Antibody Fv substitutions against a PepSY-like protein from Duncaniella dubosii

This site posed a problem of mixed chemistry. Charged loops lay beside hydrophobic side chains and accessible backbone, so a binder had to cover nonpolar surface while supplying partners for the polar groups it buried. The target was the putative beta-lactamase-inhibitor-like PepSY-like domain-containing protein of Duncaniella dubosii, possibly a single domain of it. All structures and binding effects described here were computed, and none was measured.

Target sequence: MVYRTILSGSGVKSFSQNDSGYKVKITNGASLSFDTEYSWTFIDGNGVRLPEVIVYNQLPPALFNYLQGIEQQADVYAMSRDKTYYKLTMHDTIIIYEISTGKISYPDGKTLDT

Starting Fv: VH: QVQLQESGPGLVAPSQSLSITCTVSGFSLTWFGVNWVRQPPGKGLEWLGMIGLSGSTSYNSALKSRLSISKDNSKSQVFLKMNSLHTDDTARYYCARAGVGALEYWGQGTTLTVSS VL: DIVLTQSPASLSASVGETVTITCRASGNIGKVLAWYQQKQGKSPQLLVYYTSNLADGVPSRFSGSGSGTQYSLKINSLQPEDFGSYYCQHRYSSPRTFGGGTKLEIK

Predicted structure:
Amino acid sequence: MVYRTILSGSGVKSFSQNDSGYKVKITNGASLSFDTEYSWTFIDGNGVRLPEVIVYNQLPPALFNYLQGIEQQADVYAMSRDKTYYKLTMHDTIIIYEISTGKISYPDGKTLDT
Amino acid sequence: QVQLQESGPGLVAPSQSLSITCTVSGFSLTWFGVNWVRQPPGKGLEWLGMIGLSGSTSYNSALKSRLSISKDNSKSQVFLKMNSLHTDDTARYYCARAGVGALEYWGQGTTLTVSS
Amino acid sequence: DIVLTQSPASLSASVGETVTITCRASGNIGKVLAWYQQKQGKSPQLLVYYTSNLADGVPSRFSGSGSGTQYSLKINSLQPEDFGSYYCQHRYSSPRTFGGGTKLEIK
């Protein structure tokens, strides 16, 4: 799913594999990283905003609802995740979502939403 | 505690160049972008430009040819450079930290007077 | 460039009154609009971001609203500390222009 949206009008430029997982570069400049279970860990527009459908489909509903409530769902440039956090790179800042609590914060810990 | 502090030369002759430093504390320049804003005496706020997380910049269209913004993440410093100064560049110069939707924290500003 | 036109340019009002300041954009700014208060001799302070969200510590007598090209800041029950200048700013596109300001004087 994330492939097809990112690839719209573009193709795969390169593919690599190592012990940690997989990386895909797209001809439009976007990059995707996956773990060994083929779950994405990093999606990077490389200076281009990610399609809103990707943001909607790939984020926890509470995090997407927060972005939508401040009308910033179209301002996501990159996303990363692990077992504990989602990290969104926005135009002007980074925001962090803690999976276990639903807390949304700046990287320095200041709470934006719960 | 988030703080931004501007420092600059105070007084500069016309045609010279300006260099103002914004020193930040309480946050990382890899987590937040910084904007520059000026205010001429008795006038409103004028956005000058910004530097984002990756070091990418954008500038006020009318001033772009004379402005340069850069940063040093390890020193927690953002730099504003302006060439070919005019007396109309006399203003108070601010740096401000960008957050979601707004400029959330501002420095005290530093005054630049351009006079012969 | 998107131009923000604030009105009125200046305003006098009594303590306890309700005032509304407007900010009109030359194009749709998608609610990406902030309001700042600047007291005489001080740095600007954020009041409202993203049209209607109050910044930390801002009294609830302040409220923002709007969409598309029309935005407003409302101040209910004016207090003596509310006098100063008010600026809108958009962040929808570059350059991130400010409005011309509204000077609020308390009588």

Residues are numbered sequentially along each chain, not by an antibody convention. Antibody residues are marked heavy-chain or light-chain, and all others belong to the target. At the start, the heavy chain covered the target's H91–I95 stretch and Y106–D108 loop, while the light chain reached I70–Q72, D92 and K110. Each variant was built on and compared with the incumbent, the best design up to that point.

Variant 1 combined heavy-chain W31E and V100I. The tryptophan, in CDR-H1, had packed against P107 and D108 and made backbone hydrogen bonds to T93 and I94. The valine, in CDR-H3, had touched I70 and I95 and hydrogen-bonded through its backbone to Y106. The pair was predicted to weaken binding greatly, and no reliable pose emerged. Trading a broad ring for a carboxylate near D108 was a plausible cause, although the two effects could not be separated.

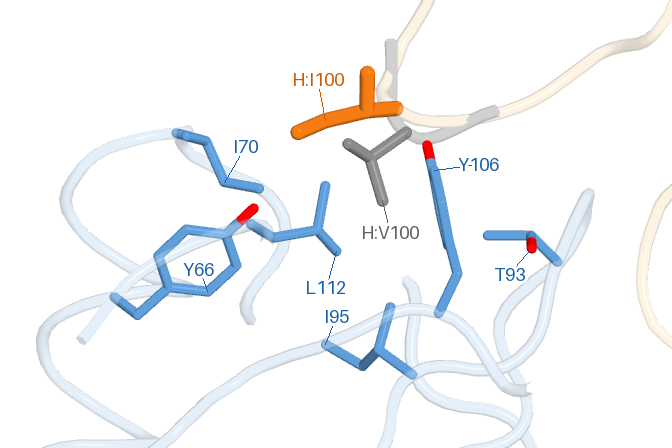
Heavy-chain V100I laid onto the earlier pose near I70, I95 and Y106, with the old side chain gray, the new one orange and target residues blue. The close-ups each come from a single predicted structure, whose polar contacts are dashed; the text follows the consensus of the predictions, so the two can differ.

Variant 2 made heavy-chain G33L in CDR-H1, where the glycine had shared a backbone hydrogen bond with D92. It came out far behind in the prediction, without a dependable pose. Such a close backbone approach probably left no room for leucine.

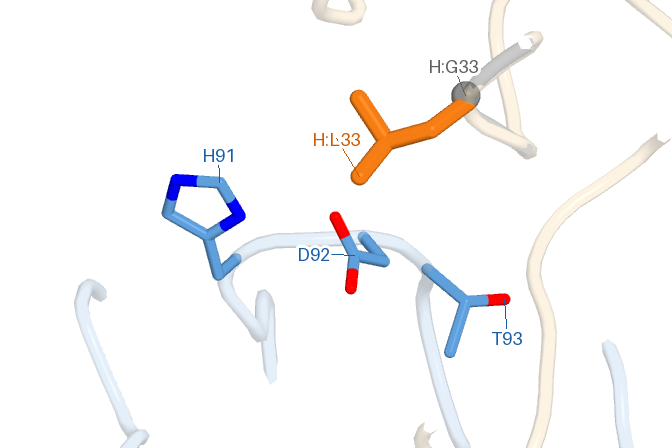
Heavy-chain G33L laid onto the earlier pose beside H91, D92 and T93.

Variant 3 introduced heavy-chain S54R at a CDR-H2 position with no consistent target contact. Predicted binding was essentially unchanged, and the substitution was not kept. The arginine formed a salt bridge with D44, but an exposed ion pair may barely repay the cost of displacing water and ordering a long side chain.

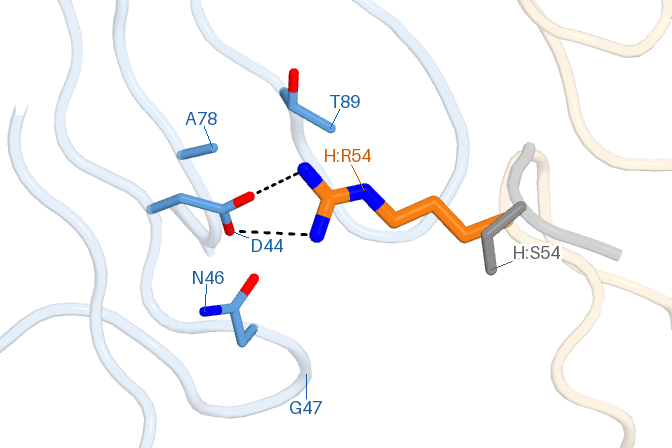
Heavy-chain S54R with D44, A78 and T89.

Variant 4 paired heavy-chain W31I with light-chain K31H. The tryptophan had covered P107 and D108, whereas the CDR-L1 lysine had only grazed E71. Together they were predicted to be very harmful, and the complex could not be placed with confidence. Isoleucine may have been too small to replace the ring, though losing a positive charge near E71 could also have mattered.

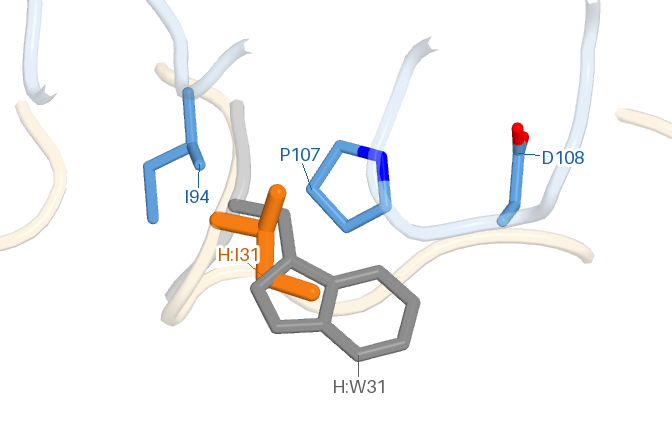
Heavy-chain W31I laid onto the earlier pose near I94, P107 and D108.

Variant 5 made heavy-chain E104A, removing a CDR-H3 glutamate that had both packed against Y106 and hydrogen-bonded to it. This single substitution was predicted to weaken binding severely and left the pose uncertain. Alanine could not supply that hydrogen bond, and the glutamate may also have supported the loop's shape.

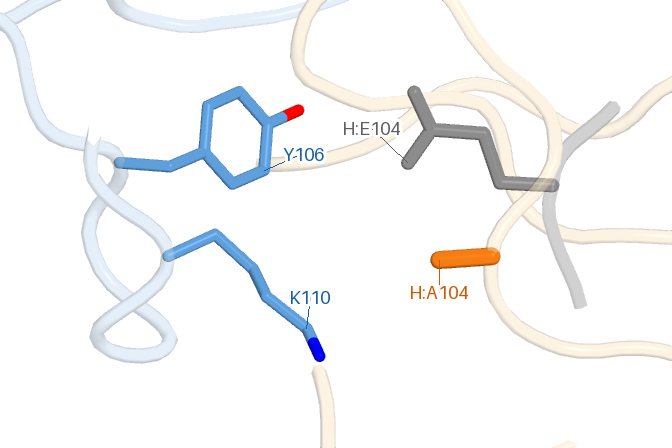
Heavy-chain E104A with Y106 and K110.

Variant 6 changed the next residue, heavy-chain Y105T, whose tyrosine had hydrogen-bonded to K110. It was predicted to be harmless but offered no gain and was dropped. The threonine made no lasting target contact, and heavy-chain R97 now lay close to the like-charged K110. The tyrosine's hydrogen bond thus appeared dispensable.

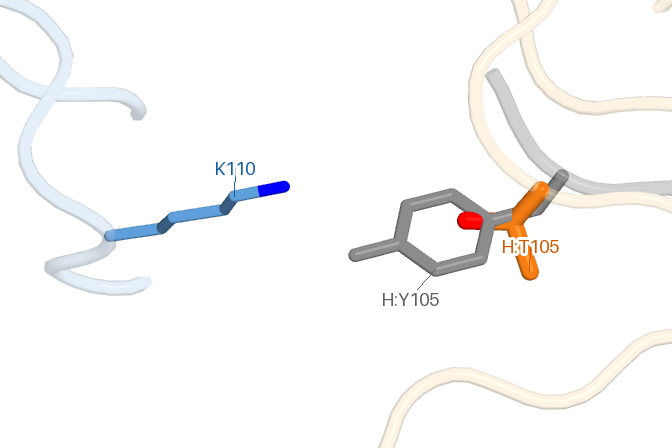
Heavy-chain Y105T with K110.

Variant 7 made light-chain Y50H in CDR-L2, where the tyrosine had rested against I70, E71 and Q72. It came out ahead in the prediction and became the incumbent. Histidine still packed against I70 and added a hydrogen bond to that residue's backbone. The smaller ring probably placed a polar group where the end of the target's helix could use it.

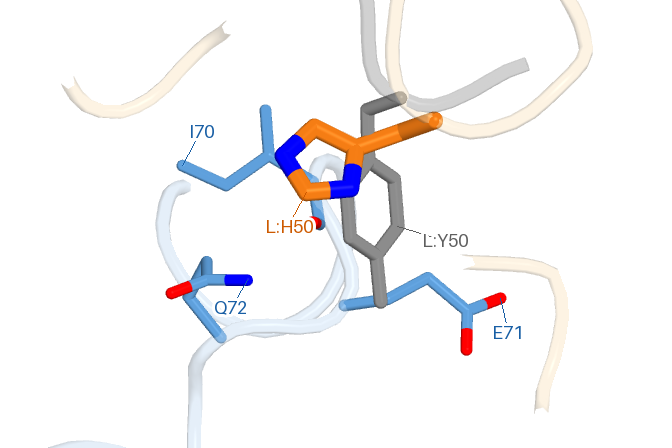
Light-chain Y50H with I70, E71 and Q72.

Variant 8 returned to heavy-chain S54R, now alongside light-chain H50, again replacing a serine with no regular target contact. This time it was predicted to strengthen binding and was carried forward. The arginine bridged to D44 and also packed against T89, while heavy-chain V100 gained contact with L112. The extra packing may have made the salt bridge worthwhile, but the contacts did not establish why the background mattered.

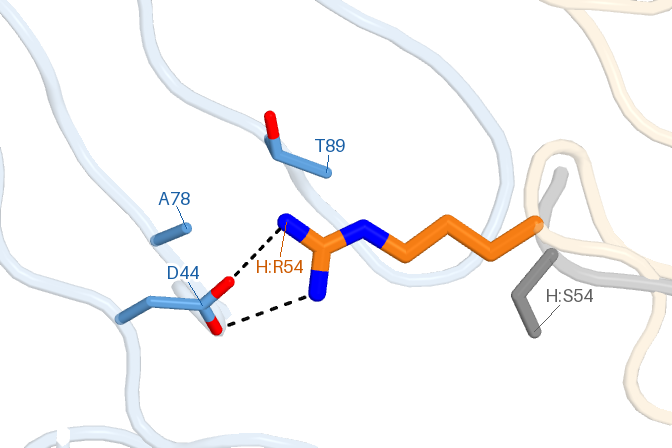
Heavy-chain S54R with D44, A78 and T89.

Variant 9 joined heavy-chain W31D to the light-chain reversion H50Y. The tryptophan had lain against P107 and D108. The histidine had touched I70 and E71, its backbone partner in this model being G69. The variant fell far behind in the prediction and gave no trustworthy pose. It undid an earlier gain while putting an acid near D108, and both changes may have contributed.

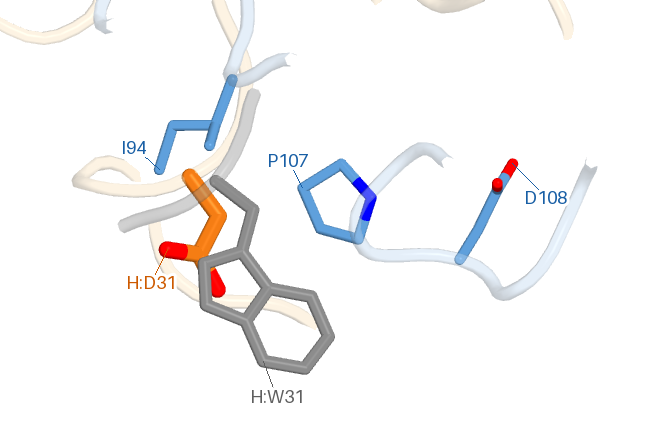
Heavy-chain W31D with I94, P107 and D108.

Variant 10 combined heavy-chain L53N and light-chain R91G. The CDR-H2 leucine had packed along D92, T93 and I94, and the CDR-L3 arginine had formed a salt bridge with D92. The combination was predicted to be very harmful, with no well-defined complex. The loop around D92 presumably lost both nonpolar cover and a charge partner, whose separate costs remained unknown.

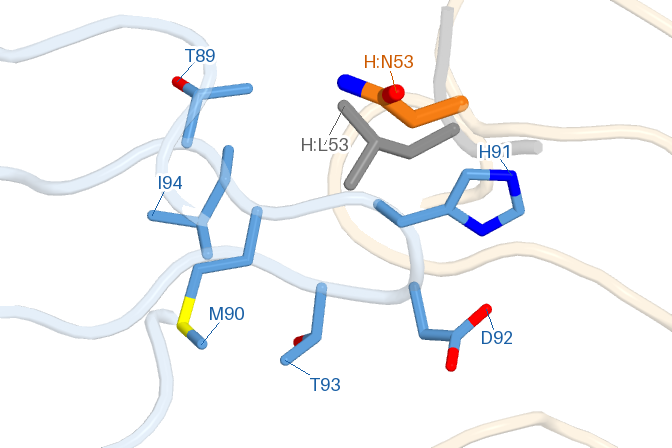
Heavy-chain L53N laid onto the earlier pose beside D92, T93 and I94.

Variant 11 made two CDR-H3 substitutions, heavy-chain A98S and G101H. The alanine had packed against D92, and the glycine had lacked a stable contact. The pair was predicted to be helpful, and both entered the incumbent. Serine kept the packing and added a hydrogen bond to D92, histidine hydrogen-bonded to Y66 and packed against I70, and heavy-chain M50 gained contact with D92. A small hydroxyl seemed well suited to the enclosed aspartate, but neither substitution could be credited alone.

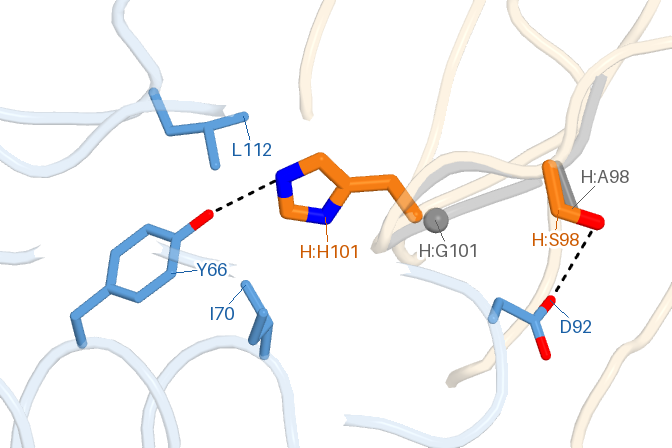
Heavy-chain A98S and G101H with Y66, I70, D92 and L112.

Variant 12 made light-chain V32T in CDR-L1, where valine had just brushed Q72. It came out level in the prediction and was set aside. The threonine found no regular partner on the target, and heavy-chain M50 lost its D92 contact. Both lost contacts were probably marginal.

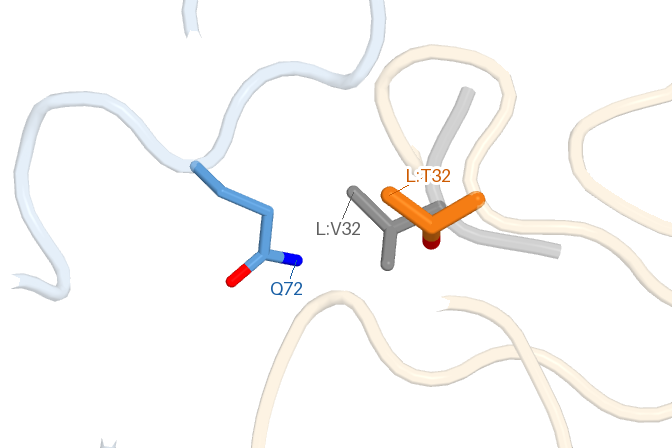
Light-chain V32T with Q72.

Variant 13 paired heavy-chain W31D with heavy-chain S56R. The tryptophan had packed against P107 and D108, and the CDR-H2 serine had made only glancing contact with H91. The pair was predicted to weaken binding. Aspartate retained the backbone bonds to T93 and I94 and the P107 contact but no longer packed against D108, while arginine hydrogen-bonded to Y77. Lost ring surface and charge repulsion were likely explanations, although the arginine's own effect was not isolated.

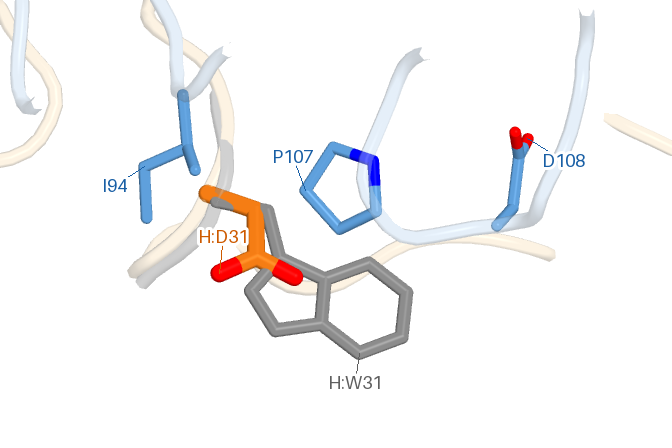
Heavy-chain W31D with I94, P107 and D108.

Variant 14 made heavy-chain H101N, replacing the histidine that had hydrogen-bonded to Y66 and packed against I70. The substitution was predicted to be harmless, and the incumbent stayed. Asparagine lost both contacts and only skimmed Y106 and L112. The histidine's contacts therefore seemed unnecessary, which suggested, without proving, that heavy-chain S98 had contributed to the gain in variant 11.

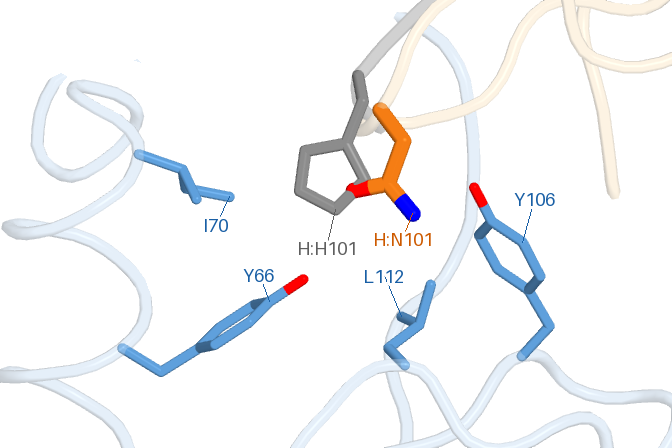
Heavy-chain H101N with Y66, I70, Y106 and L112.

Variant 15 made heavy-chain S98R, where serine had packed against D92 and hydrogen-bonded to it. It came out behind in the prediction. The arginine formed a salt bridge with D92 and touched T93, and heavy-chain F32 reached D108. However, heavy-chain W31 lost its backbone bond to I94, heavy-chain V100 its bond to Y106, and heavy-chain R54 its packing against T89. The bulky residue probably pushed the interface out of register, for an aspartate that already had two arginine partners.

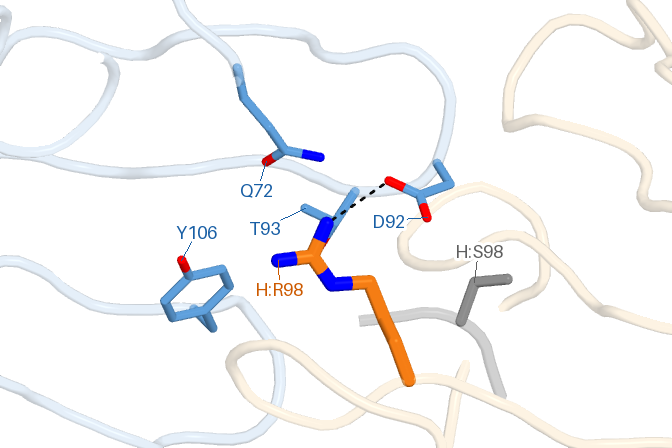
Heavy-chain S98R with Q72, D92, T93 and Y106.

Variant 16 combined heavy-chain V100I and light-chain S93Y. The valine had packed among I70, T93, Y106 and L112, while the CDR-L3 serine had no persistent target contact. Predicted binding hardly moved, and neither was adopted. Isoleucine exchanged I70 for M90 and kept the backbone bond to Y106, and the tyrosine did not engage the target. Light-chain H50 gained a bond to the G69 backbone, and heavy-chain M50 lost contact with D92. This apparent tolerance of isoleucine pointed to heavy-chain W31E as the likelier problem in variant 1.

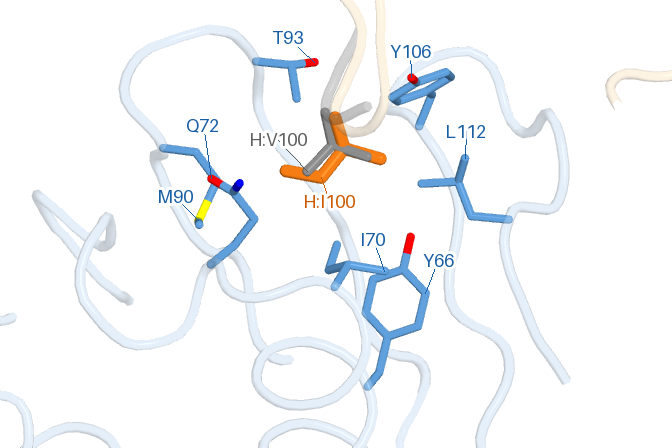
Heavy-chain V100I with I70, M90, T93, Y106 and L112.

The best design overall was variant 11, carrying light-chain Y50H and heavy-chain S54R, A98S and G101H. It came out far ahead of the starting Fv in the prediction, with moderate confidence in the modelled interface.

Final Fv: VH: QVQLQESGPGLVAPSQSLSITCTVSGFSLTWFGVNWVRQPPGKGLEWLGMIGLRGSTSYNSALKSRLSISKDNSKSQVFLKMNSLHTDDTARYYCARSGVHALEYWGQGTTLTVSS VL: DIVLTQSPASLSASVGETVTITCRASGNIGKVLAWYQQKQGKSPQLLVYHTSNLADGVPSRFSGSGSGTQYSLKINSLQPEDFGSYYCQHRYSSPRTFGGGTKLEIK

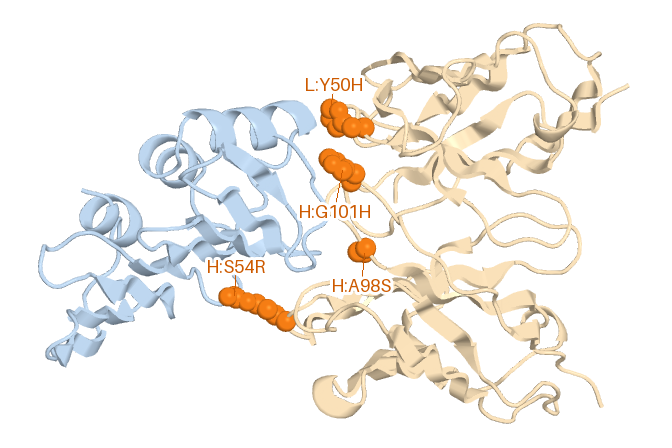
The whole final complex, with the target pale blue, the binder pale orange and side chains that differ from the start as orange spheres.

The predictions favored a binder that closely surrounded D92, using glycine at heavy-chain 33, a small hydrogen-bonding serine at heavy-chain 98, and light-chain R91 and R96 for charge. Nonpolar cover came from heavy-chain L53 along D92–I94 and heavy-chain W31 over P107 and D108, although both were only ever changed in pairs. Y106 was best served by glutamate at heavy-chain 104, with valine or isoleucine at heavy-chain 100. Toward the edges, the models preferred histidine at light-chain 50 for the G69–I70 backbone and, in that background, arginine at heavy-chain 54 for D44. Heavy-chain 101 and 105 and light-chain 32 tolerated the replacements tried. The predictions argued against bulk at heavy-chain 33 or 98, smaller or acidic residues at heavy-chain 31, removal of the heavy-chain 104 carboxylate, and any new salt bridge gained at the expense of backbone hydrogen bonds.